Sequence Variants of a Nanobody against a CENP-V/GFA Domain-Containing Protein

The target surface considered here combines a pocket lined by cysteine, aromatic and small side chains with a rim of polar and charged loops. The target is a CENP-V/GFA domain-containing protein from Alphaproteobacteria, and the binder is a nanobody, a single antibody domain that reaches its target mainly through three variable loops (CDR1, CDR2 and CDR3). All structures and binding outcomes below are computed; none is measured.

Target sequence: MSEDKKIKAGSCLCGAVKFEVAGPLREIIMCHCTMCQKSSGHHFAATAANTTDLHVSDSGSLKWFKSSEYAERGFCSSCGSSLFWRMHGRDTTSILMGSFDEDIKLPVSSHVFMGERKSYYTPDASIIGHDTYPKGS
Starting nanobody sequence: EVQLQESGGGLVQAGGSLRLSCAASGRSISDYAMGWFRQAPGKEREFVAEILASDGRTYYADSVKGRFTISRDNAKNTVYLQMNSLKPEDTAVYYCAAIDEYFPEKYYWGQGTQVTVSS

Numbering is sequential along each chain. The pocket includes the target's Cys31, Phe44 and Trp85; around it lie charged residues such as Arg73, Arg90, Asp91 and Glu116. The starting nanobody has no reliable modelled pose, so its own contacts cannot be described. It serves as the first current lead, and each variant is compared with the lead of its moment.

1. The first variant carries the swap Asp55 to Asn in CDR2, and it is predicted to be tolerated, with binding about level with the current lead. The swap removes a negative charge, yet Asn55 has no steady contact with the target, which probably explains why so little changes. The starting sequence remains the lead.

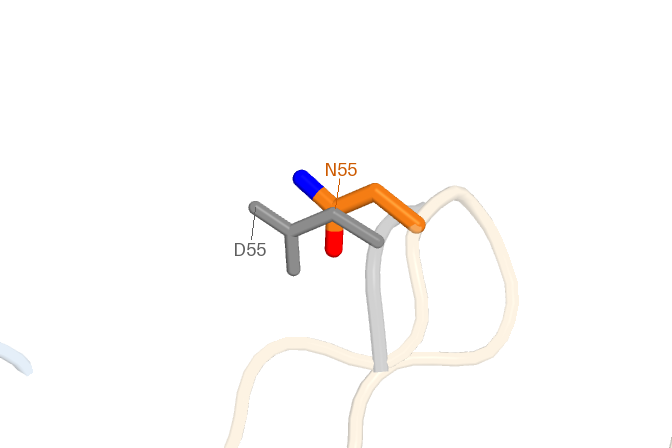
Close-up of Asp55 to Asn, with the old side chain in gray and the new one in orange; no target residue is near enough to be drawn in blue. Each close-up shows one of several predicted models, with close polar atoms joined by dashes; some don't hold up in repeat predictions, and the text doesn't count them.

2. Lys106 to Arg, in CDR3, brings a predicted gain. Arg106 lies against the target's Phe113 and forms a salt bridge with Glu116. Lysine is also positively charged, but its contacts are unknown because the earlier pose is unreliable. The inference is limited to this: a positive side chain suits the acidic Glu116. The variant becomes the current lead.

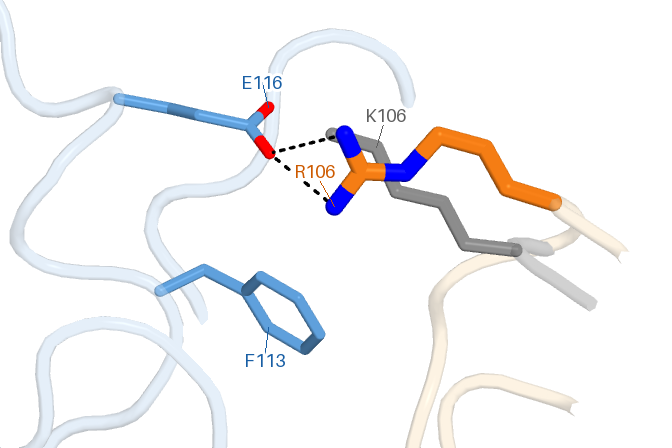
Close-up of Lys106 to Arg beside the target's Phe113 and Glu116.

3. Leu52 to Tyr, in CDR2, is predicted to be damaging, and the loss is large. In the lead, Leu52 makes only slight contact with the target's Arg90. The tyrosine variant yields no reliable pose, so no replacement contacts can be read. Tyrosine's greater bulk may be hard to accommodate here, but the contacts cannot confirm it. The lead stands.

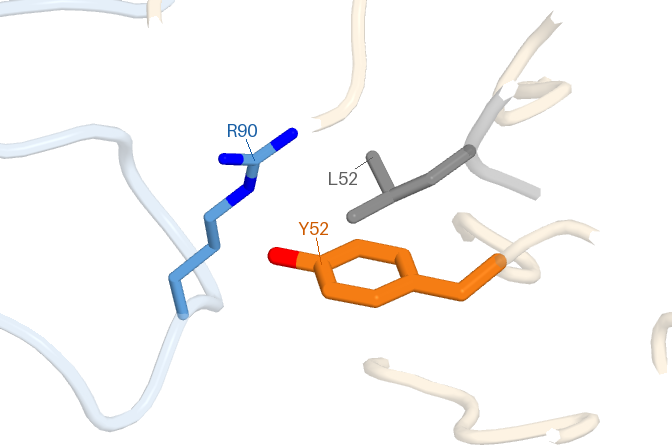
Close-up of Leu52 to Tyr near the target's Arg90.

4. With Asp31 to Gly in CDR1, the model shows a plain predicted loss. Asp31 rests against the target's Tyr133 and Lys135 and pairs with Lys135 in a salt bridge. Gly31 only grazes Tyr133, Pro134 and Gly136, and Glu105 of the binder loses its packing on the target's Ser68. Losing the negative charge opposite Lys135 is the likely reason. The lead is unchanged.

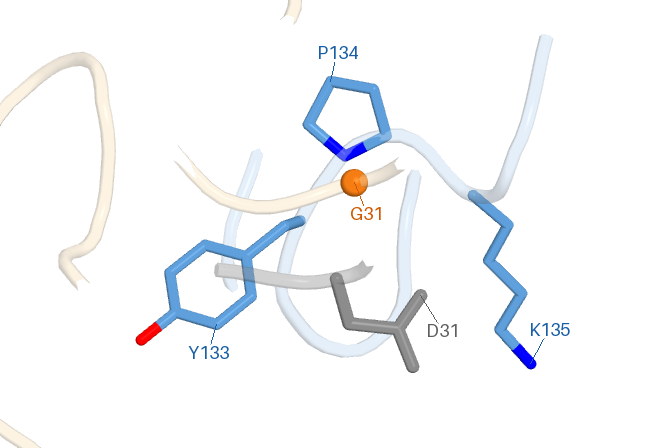
Close-up of Asp31 to Gly near the target's Tyr133, Pro134 and Lys135.

5. Glu101 to Asp, in CDR3, is predicted to be damaging by a wide margin. Glu101 gives a hydrogen bond from its backbone to the target's Arg90, whereas the variant has no reliable pose. The swap keeps the charge and shortens the side chain by one carbon. Since the recorded contact comes from the backbone, it does not explain why that shortening should cost so much. The lead is retained.

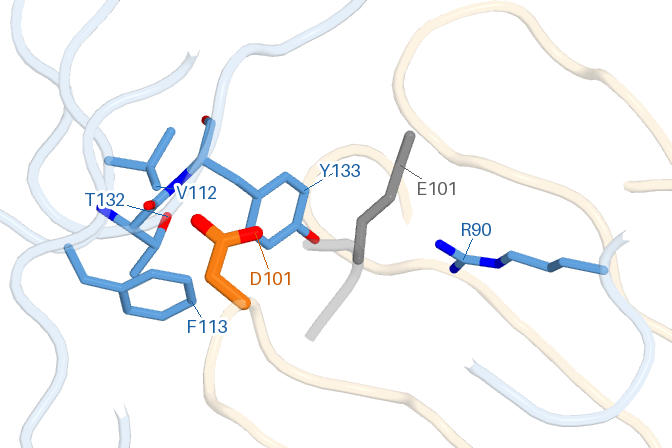
Close-up of Glu101 to Asp, the variant laid onto the earlier design's pose, with the target's Arg90, Val112, Phe113, Thr132 and Tyr133.

6. Tyr59 to Leu, in CDR2, leads to a large predicted loss. Tyr59 packs against the target's Gly89, Arg90 and Asp91; with leucine, no reliable pose remains. Leucine is hydrophobic but lacks both the aromatic ring and the hydroxyl, and this loop, with its charged residues, probably favors what tyrosine offers. The lead does not change.

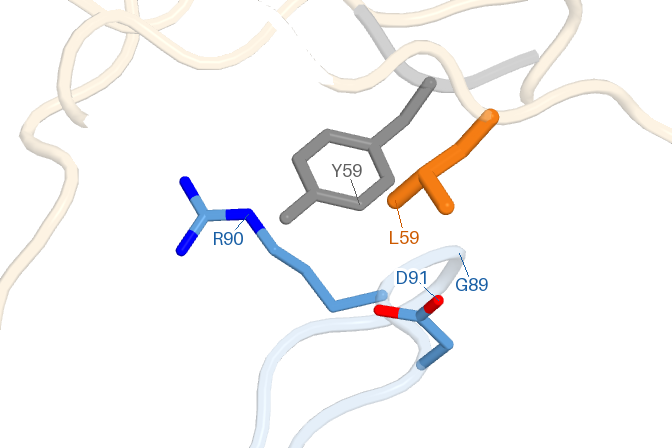
Close-up of Tyr59 to Leu near the target's Gly89, Arg90 and Asp91.

7. The swap of Arg57 to Lys in CDR2 is predicted to be advantageous. Arg57 has no steady contact, while Lys57 forms a salt bridge with the target's Asp91. Both residues are positive, so charge alone does not separate them; the new pairing is the likely source of the gain. Elsewhere, Pro104 now packs on the target's Cys33 and Glu105 on Trp85, while Asp31 no longer packs on Lys135. This variant is the new lead.

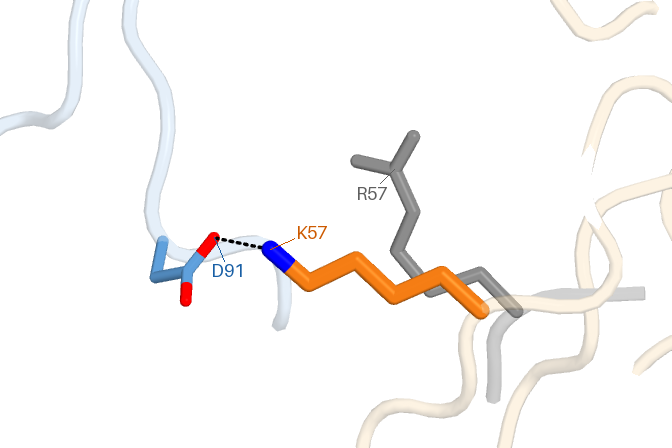
Close-up of Arg57 to Lys beside the target's Asp91.

8. Pro104 to Ala, in CDR3, gives a further predicted gain. Both residues pack on the target's Cys33 and Phe113, so the smaller alanine preserves the local contacts. Tyr102 gains packing on Val112, and Glu105 loses its packing on Trp85. These shifts are too small to account for the result, although alanine's freer backbone may let the loop settle better. The swap is carried forward.

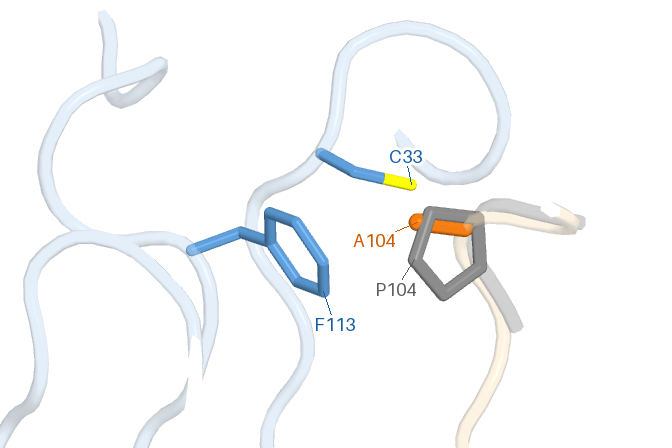
Close-up of Pro104 to Ala near the target's Cys33 and Phe113.

9. Tyr107 to Arg, near the end of CDR3, produces a plain predicted loss. Tyr107 hydrogen-bonds to the target's Ser68 and packs on Ser68, Tyr70 and Met87. Arg107 keeps only the packing on Tyr70, and the binder's Phe37 loses its own contact with that tyrosine. A charged side chain is probably a poorer partner than an aromatic one for this largely uncharged patch. The lead stays as it was.

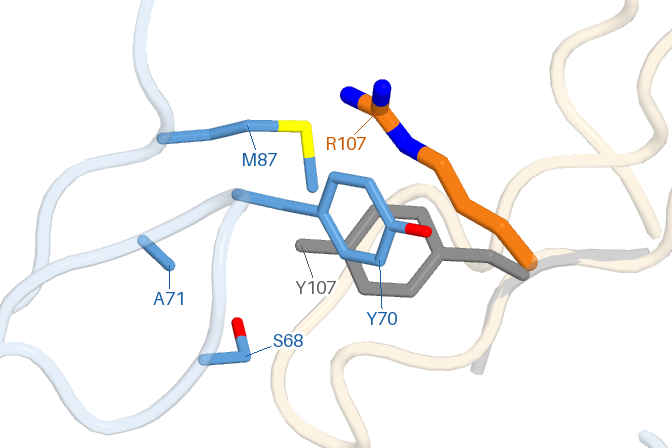
Close-up of Tyr107 to Arg near the target's Ser68, Tyr70, Ala71 and Met87.

10. Ala33 to Pro, in CDR1, is predicted to be damaging, with a large loss. Alanine and proline alike make only slight contact with the target's Arg90. The changes lie elsewhere: the backbone hydrogen bond from Glu101 to Arg90 disappears, while Glu44 of the binder gains a salt bridge with the target's Lys66. Proline's rigid backbone may disturb the surrounding loops. The previous lead holds.

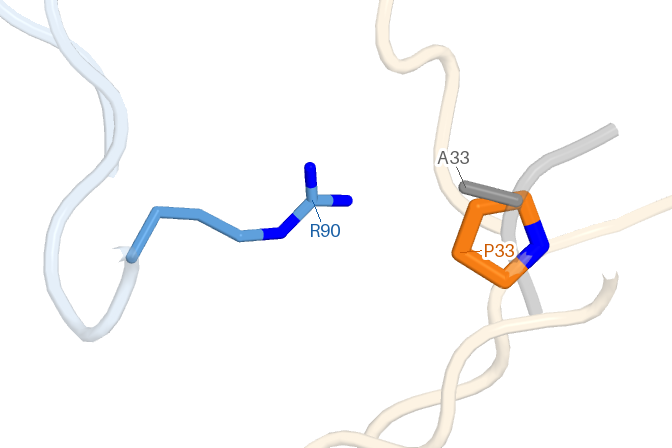
Close-up of Ala33 to Pro near the target's Arg90.

11. For Glu50 to Gly, in CDR2, the predicted loss is large. Glu50 forms a salt bridge with the target's Arg90, whereas Gly50 merely grazes Tyr70. Glu101 takes up a salt bridge with Arg90, and Tyr102 gains packing on Phe113, but Tyr59 loses its contacts with Arg90 and Asp91. The absence of an acidic side chain at position 50 is the likely cause, and the substitute pairing does not make up for it. The variant is not adopted.

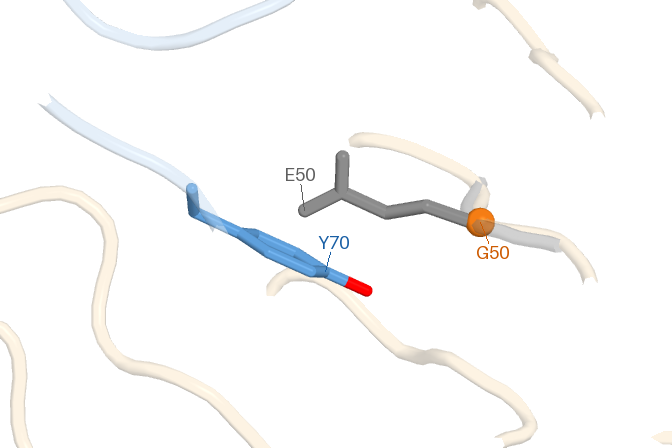
Close-up of Glu50 to Gly, the old binder laid onto the new pose, with the target's Tyr70.

12. Glu105 to Asn, in CDR3, is also predicted to be damaging, again by a wide margin. Glu105 forms a salt bridge with the target's Arg73, hydrogen-bonds to Ser67, Ser68 and Trp85, and packs on Met35, Ser67, Ser68 and Ala71. Asn105 keeps hydrogen bonds to Ser68 and some packing, but loses the salt bridge. Lys57 also loses its pairing with Asp91, although Asp31 regains one with Lys135. Asparagine's lack of charge opposite Arg73 probably weighs most. The lead remains in place.

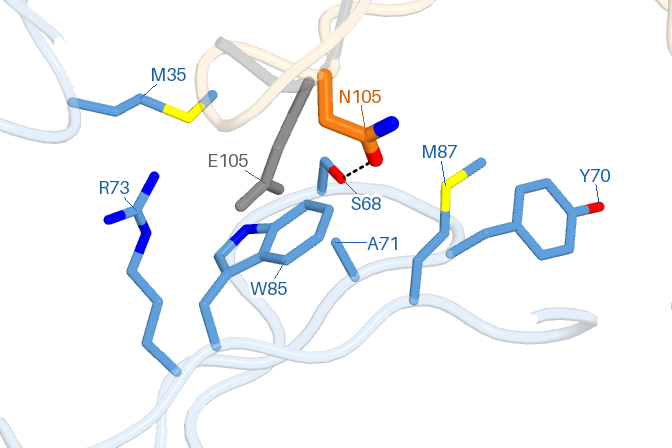
Close-up of Glu105 to Asn with the target's Met35, Ser68, Tyr70, Ala71, Arg73, Trp85 and Met87.

13. Tyr102 to Phe, in CDR3, is predicted to be tolerated, with essentially no change. Both rings pack on the target's Ile29, Val112 and Pro134, and Phe102 adds Tyr133. The binder's Phe47 also gains packing on His88. Tyrosine's hydroxyl makes no recorded hydrogen bond, so its removal plausibly costs little. The lead is kept.

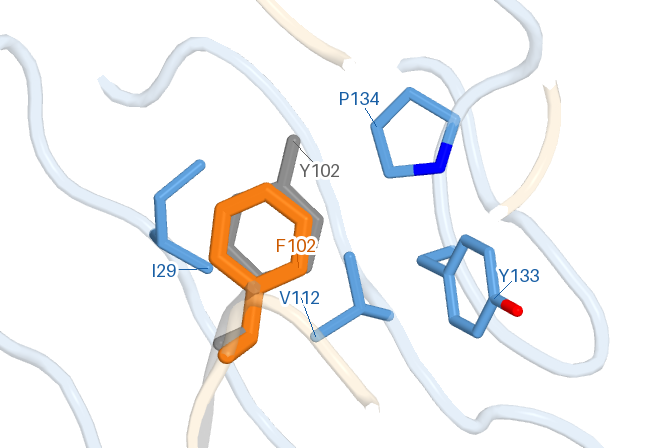
Close-up of Tyr102 to Phe near the target's Ile29, Val112, Tyr133 and Pro134.

14. Phe103 to Lys and Glu105 to Trp are made together in CDR3, and the pair brings a large predicted loss. Phe103 fills the pocket formed by the target's Ile29, Cys31, Cys36, Phe44, Ala46, Trp85 and Ser94, and its backbone hydrogen-bonds to Arg73; Glu105 holds the network described above. The double variant has no reliable pose. A charged lysine probably suits the pocket poorly, and tryptophan cannot pair with Arg73, but the two effects cannot be separated. The lead persists.

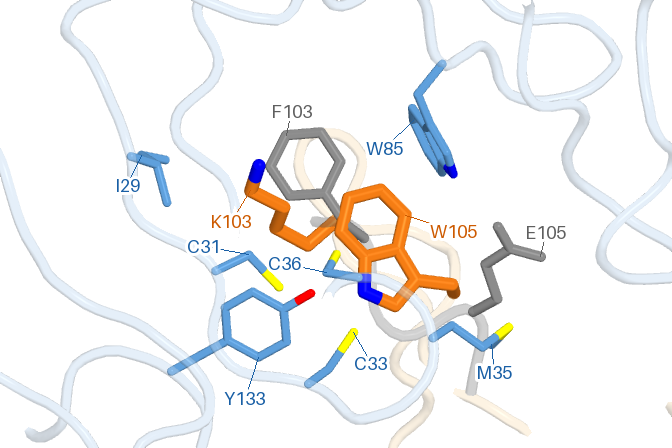
Close-up of Phe103 to Lys and Glu105 to Trp with the target's Ile29, Cys31, Cys33, Met35, Cys36, Trp85 and Tyr133.

15. A second CDR3 pair, Tyr102 to Gly with Phe103 to Trp, shows a plain predicted loss. Trp103 keeps all of phenylalanine's contacts and adds packing on the target's Arg26 and a hydrogen bond to Ser94. Gly102, by contrast, gives up the packing on Ile29, Val112 and Pro134, and Glu101 loses its backbone bond to Arg90. The missing ring at position 102 may be the main cost, though the pair does not isolate it. The lead is not replaced.

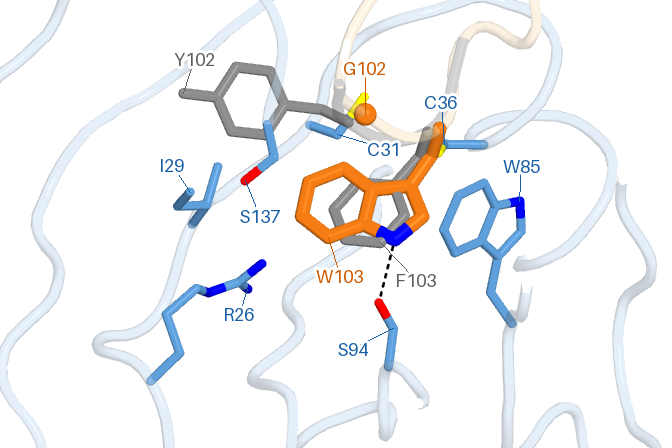
Close-up of Tyr102 to Gly and Phe103 to Trp with the target's Arg26, Ile29, Cys31, Cys36, Trp85, Ser94 and Ser137.

16. Tyr59 to Phe in CDR2, joined with Ile99 to Ala in CDR3, is predicted to be damaging, and heavily so. Phe59 still packs on the target's Gly89 and Arg90 but loses both the packing on Asp91 and the hydrogen bond to it. Ala99 touches Tyr70 instead of Met87. The lost hydroxyl and the smaller residue at 99 may both contribute; their shares are unknown. The lead stays.

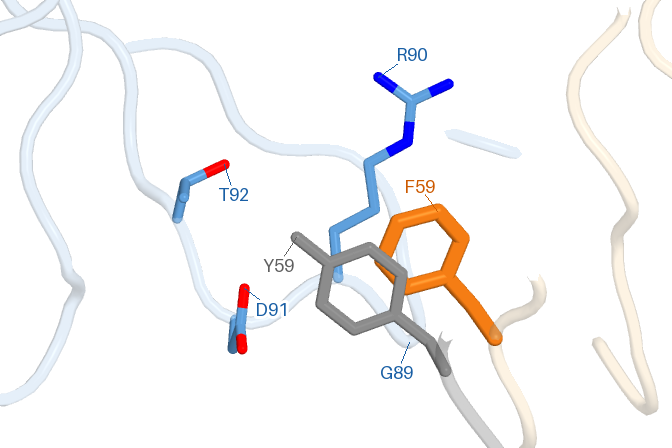
Close-up of Tyr59 to Phe, from the variant that also carries Ile99 to Ala, near the target's Gly89, Arg90, Asp91 and Thr92.

17. Leu52 to Tyr returns, now on a lead that also carries Lys57 and Ala104, and the predicted loss is large once more. This time there is a pose to read: Tyr52 packs on the target's Met87, His88 and Gly89 and hydrogen-bonds to the backbone of His88. Meanwhile, Glu50 loses its salt bridge with Arg90 and Tyr59 its packing there, although Glu101 gains a salt bridge with Arg90. The bulky ring probably wins its contacts at its neighbors' expense. The lead is unaltered.

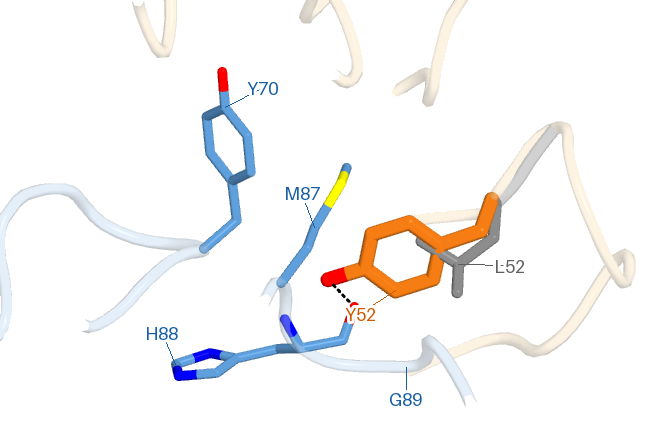
Close-up of Leu52 to Tyr, the old binder laid onto the new pose, with the target's Tyr70, Met87, His88 and Gly89.

18. Asp31 to Glu in CDR1 and Ala53 to Ser in CDR2, made together, give a predicted gain. In the lead, Asp31 only grazes the target's Tyr133, Pro134, Lys135 and Gly136, and Ala53 has no steady contact. Glu31 grazes Tyr133 alone, and Ser53 makes slight contact with Lys135. Such faint contacts do not explain the improvement, and neither swap can be credited separately. Both are carried into the new lead.

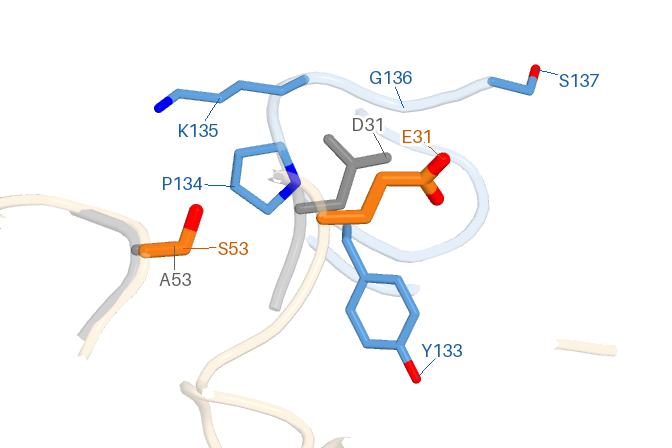
Close-up of Asp31 to Glu and Ala53 to Ser near the target's Tyr133, Pro134, Lys135, Gly136 and Ser137.

This last variant is the overall best. It carries Glu31, Ser53, Lys57, Ala104 and Arg106, and its predicted binding is far better than that of the starting nanobody, with moderate confidence in the modelled interface.

Final nanobody sequence: EVQLQESGGGLVQAGGSLRLSCAASGRSISEYAMGWFRQAPGKEREFVAEILSSDGKTYYADSVKGRFTISRDNAKNTVYLQMNSLKPEDTAVYYCAAIDEYFAERYYWGQGTQVTVSS

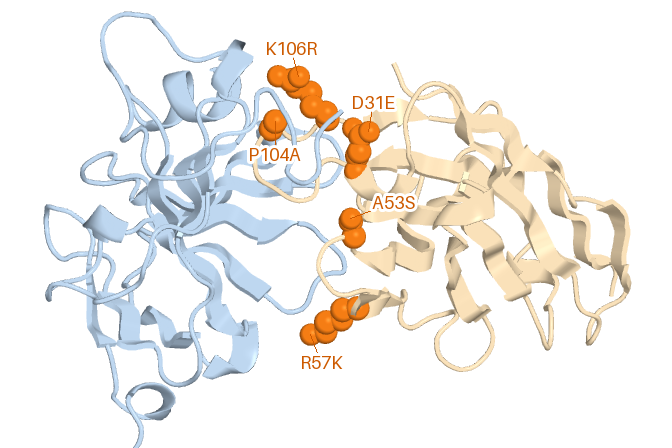
The whole final complex, with the target in pale blue, the binder in pale orange and the side chains that differ from the start as orange spheres.

What this target wants from a binder, as far as the predictions show, is an aromatic anchor in the pocket surrounded by well-placed charges. Phe103 is the anchor. Tryptophan retains its contacts and lysine appears unsuitable, but both were tried only in pairs. Beside it, position 102 accepts either tyrosine or phenylalanine, while glycine is doubtful. At 107, tyrosine is favored over arginine.

Around the pocket, the predictions favor acidic residues facing the target's arginines: Glu105 for Arg73 and Glu50 for Arg90. Glu101 is also best left alone, since even aspartate is predicted to be damaging. Positive residues suit the target's acids, with Lys57 meeting Asp91 and Arg106 meeting Glu116. Tyr59 serves the loop from Gly89 to Asp91; leucine fails there in the model, and phenylalanine does so alongside a second swap.

Some positions call mainly for restraint. The predictions favor a small alanine at 104, disfavor proline at 33, and twice reject tyrosine at 52, even when it gains contacts of its own. An acidic residue at 31 looks preferable to glycine, although the advantage of glutamate over aspartate is not isolated from Ser53. Position 55 seems indifferent to the loss of its charge. The broader lesson is to protect the existing charge pairs and aromatic packing before seeking new contacts.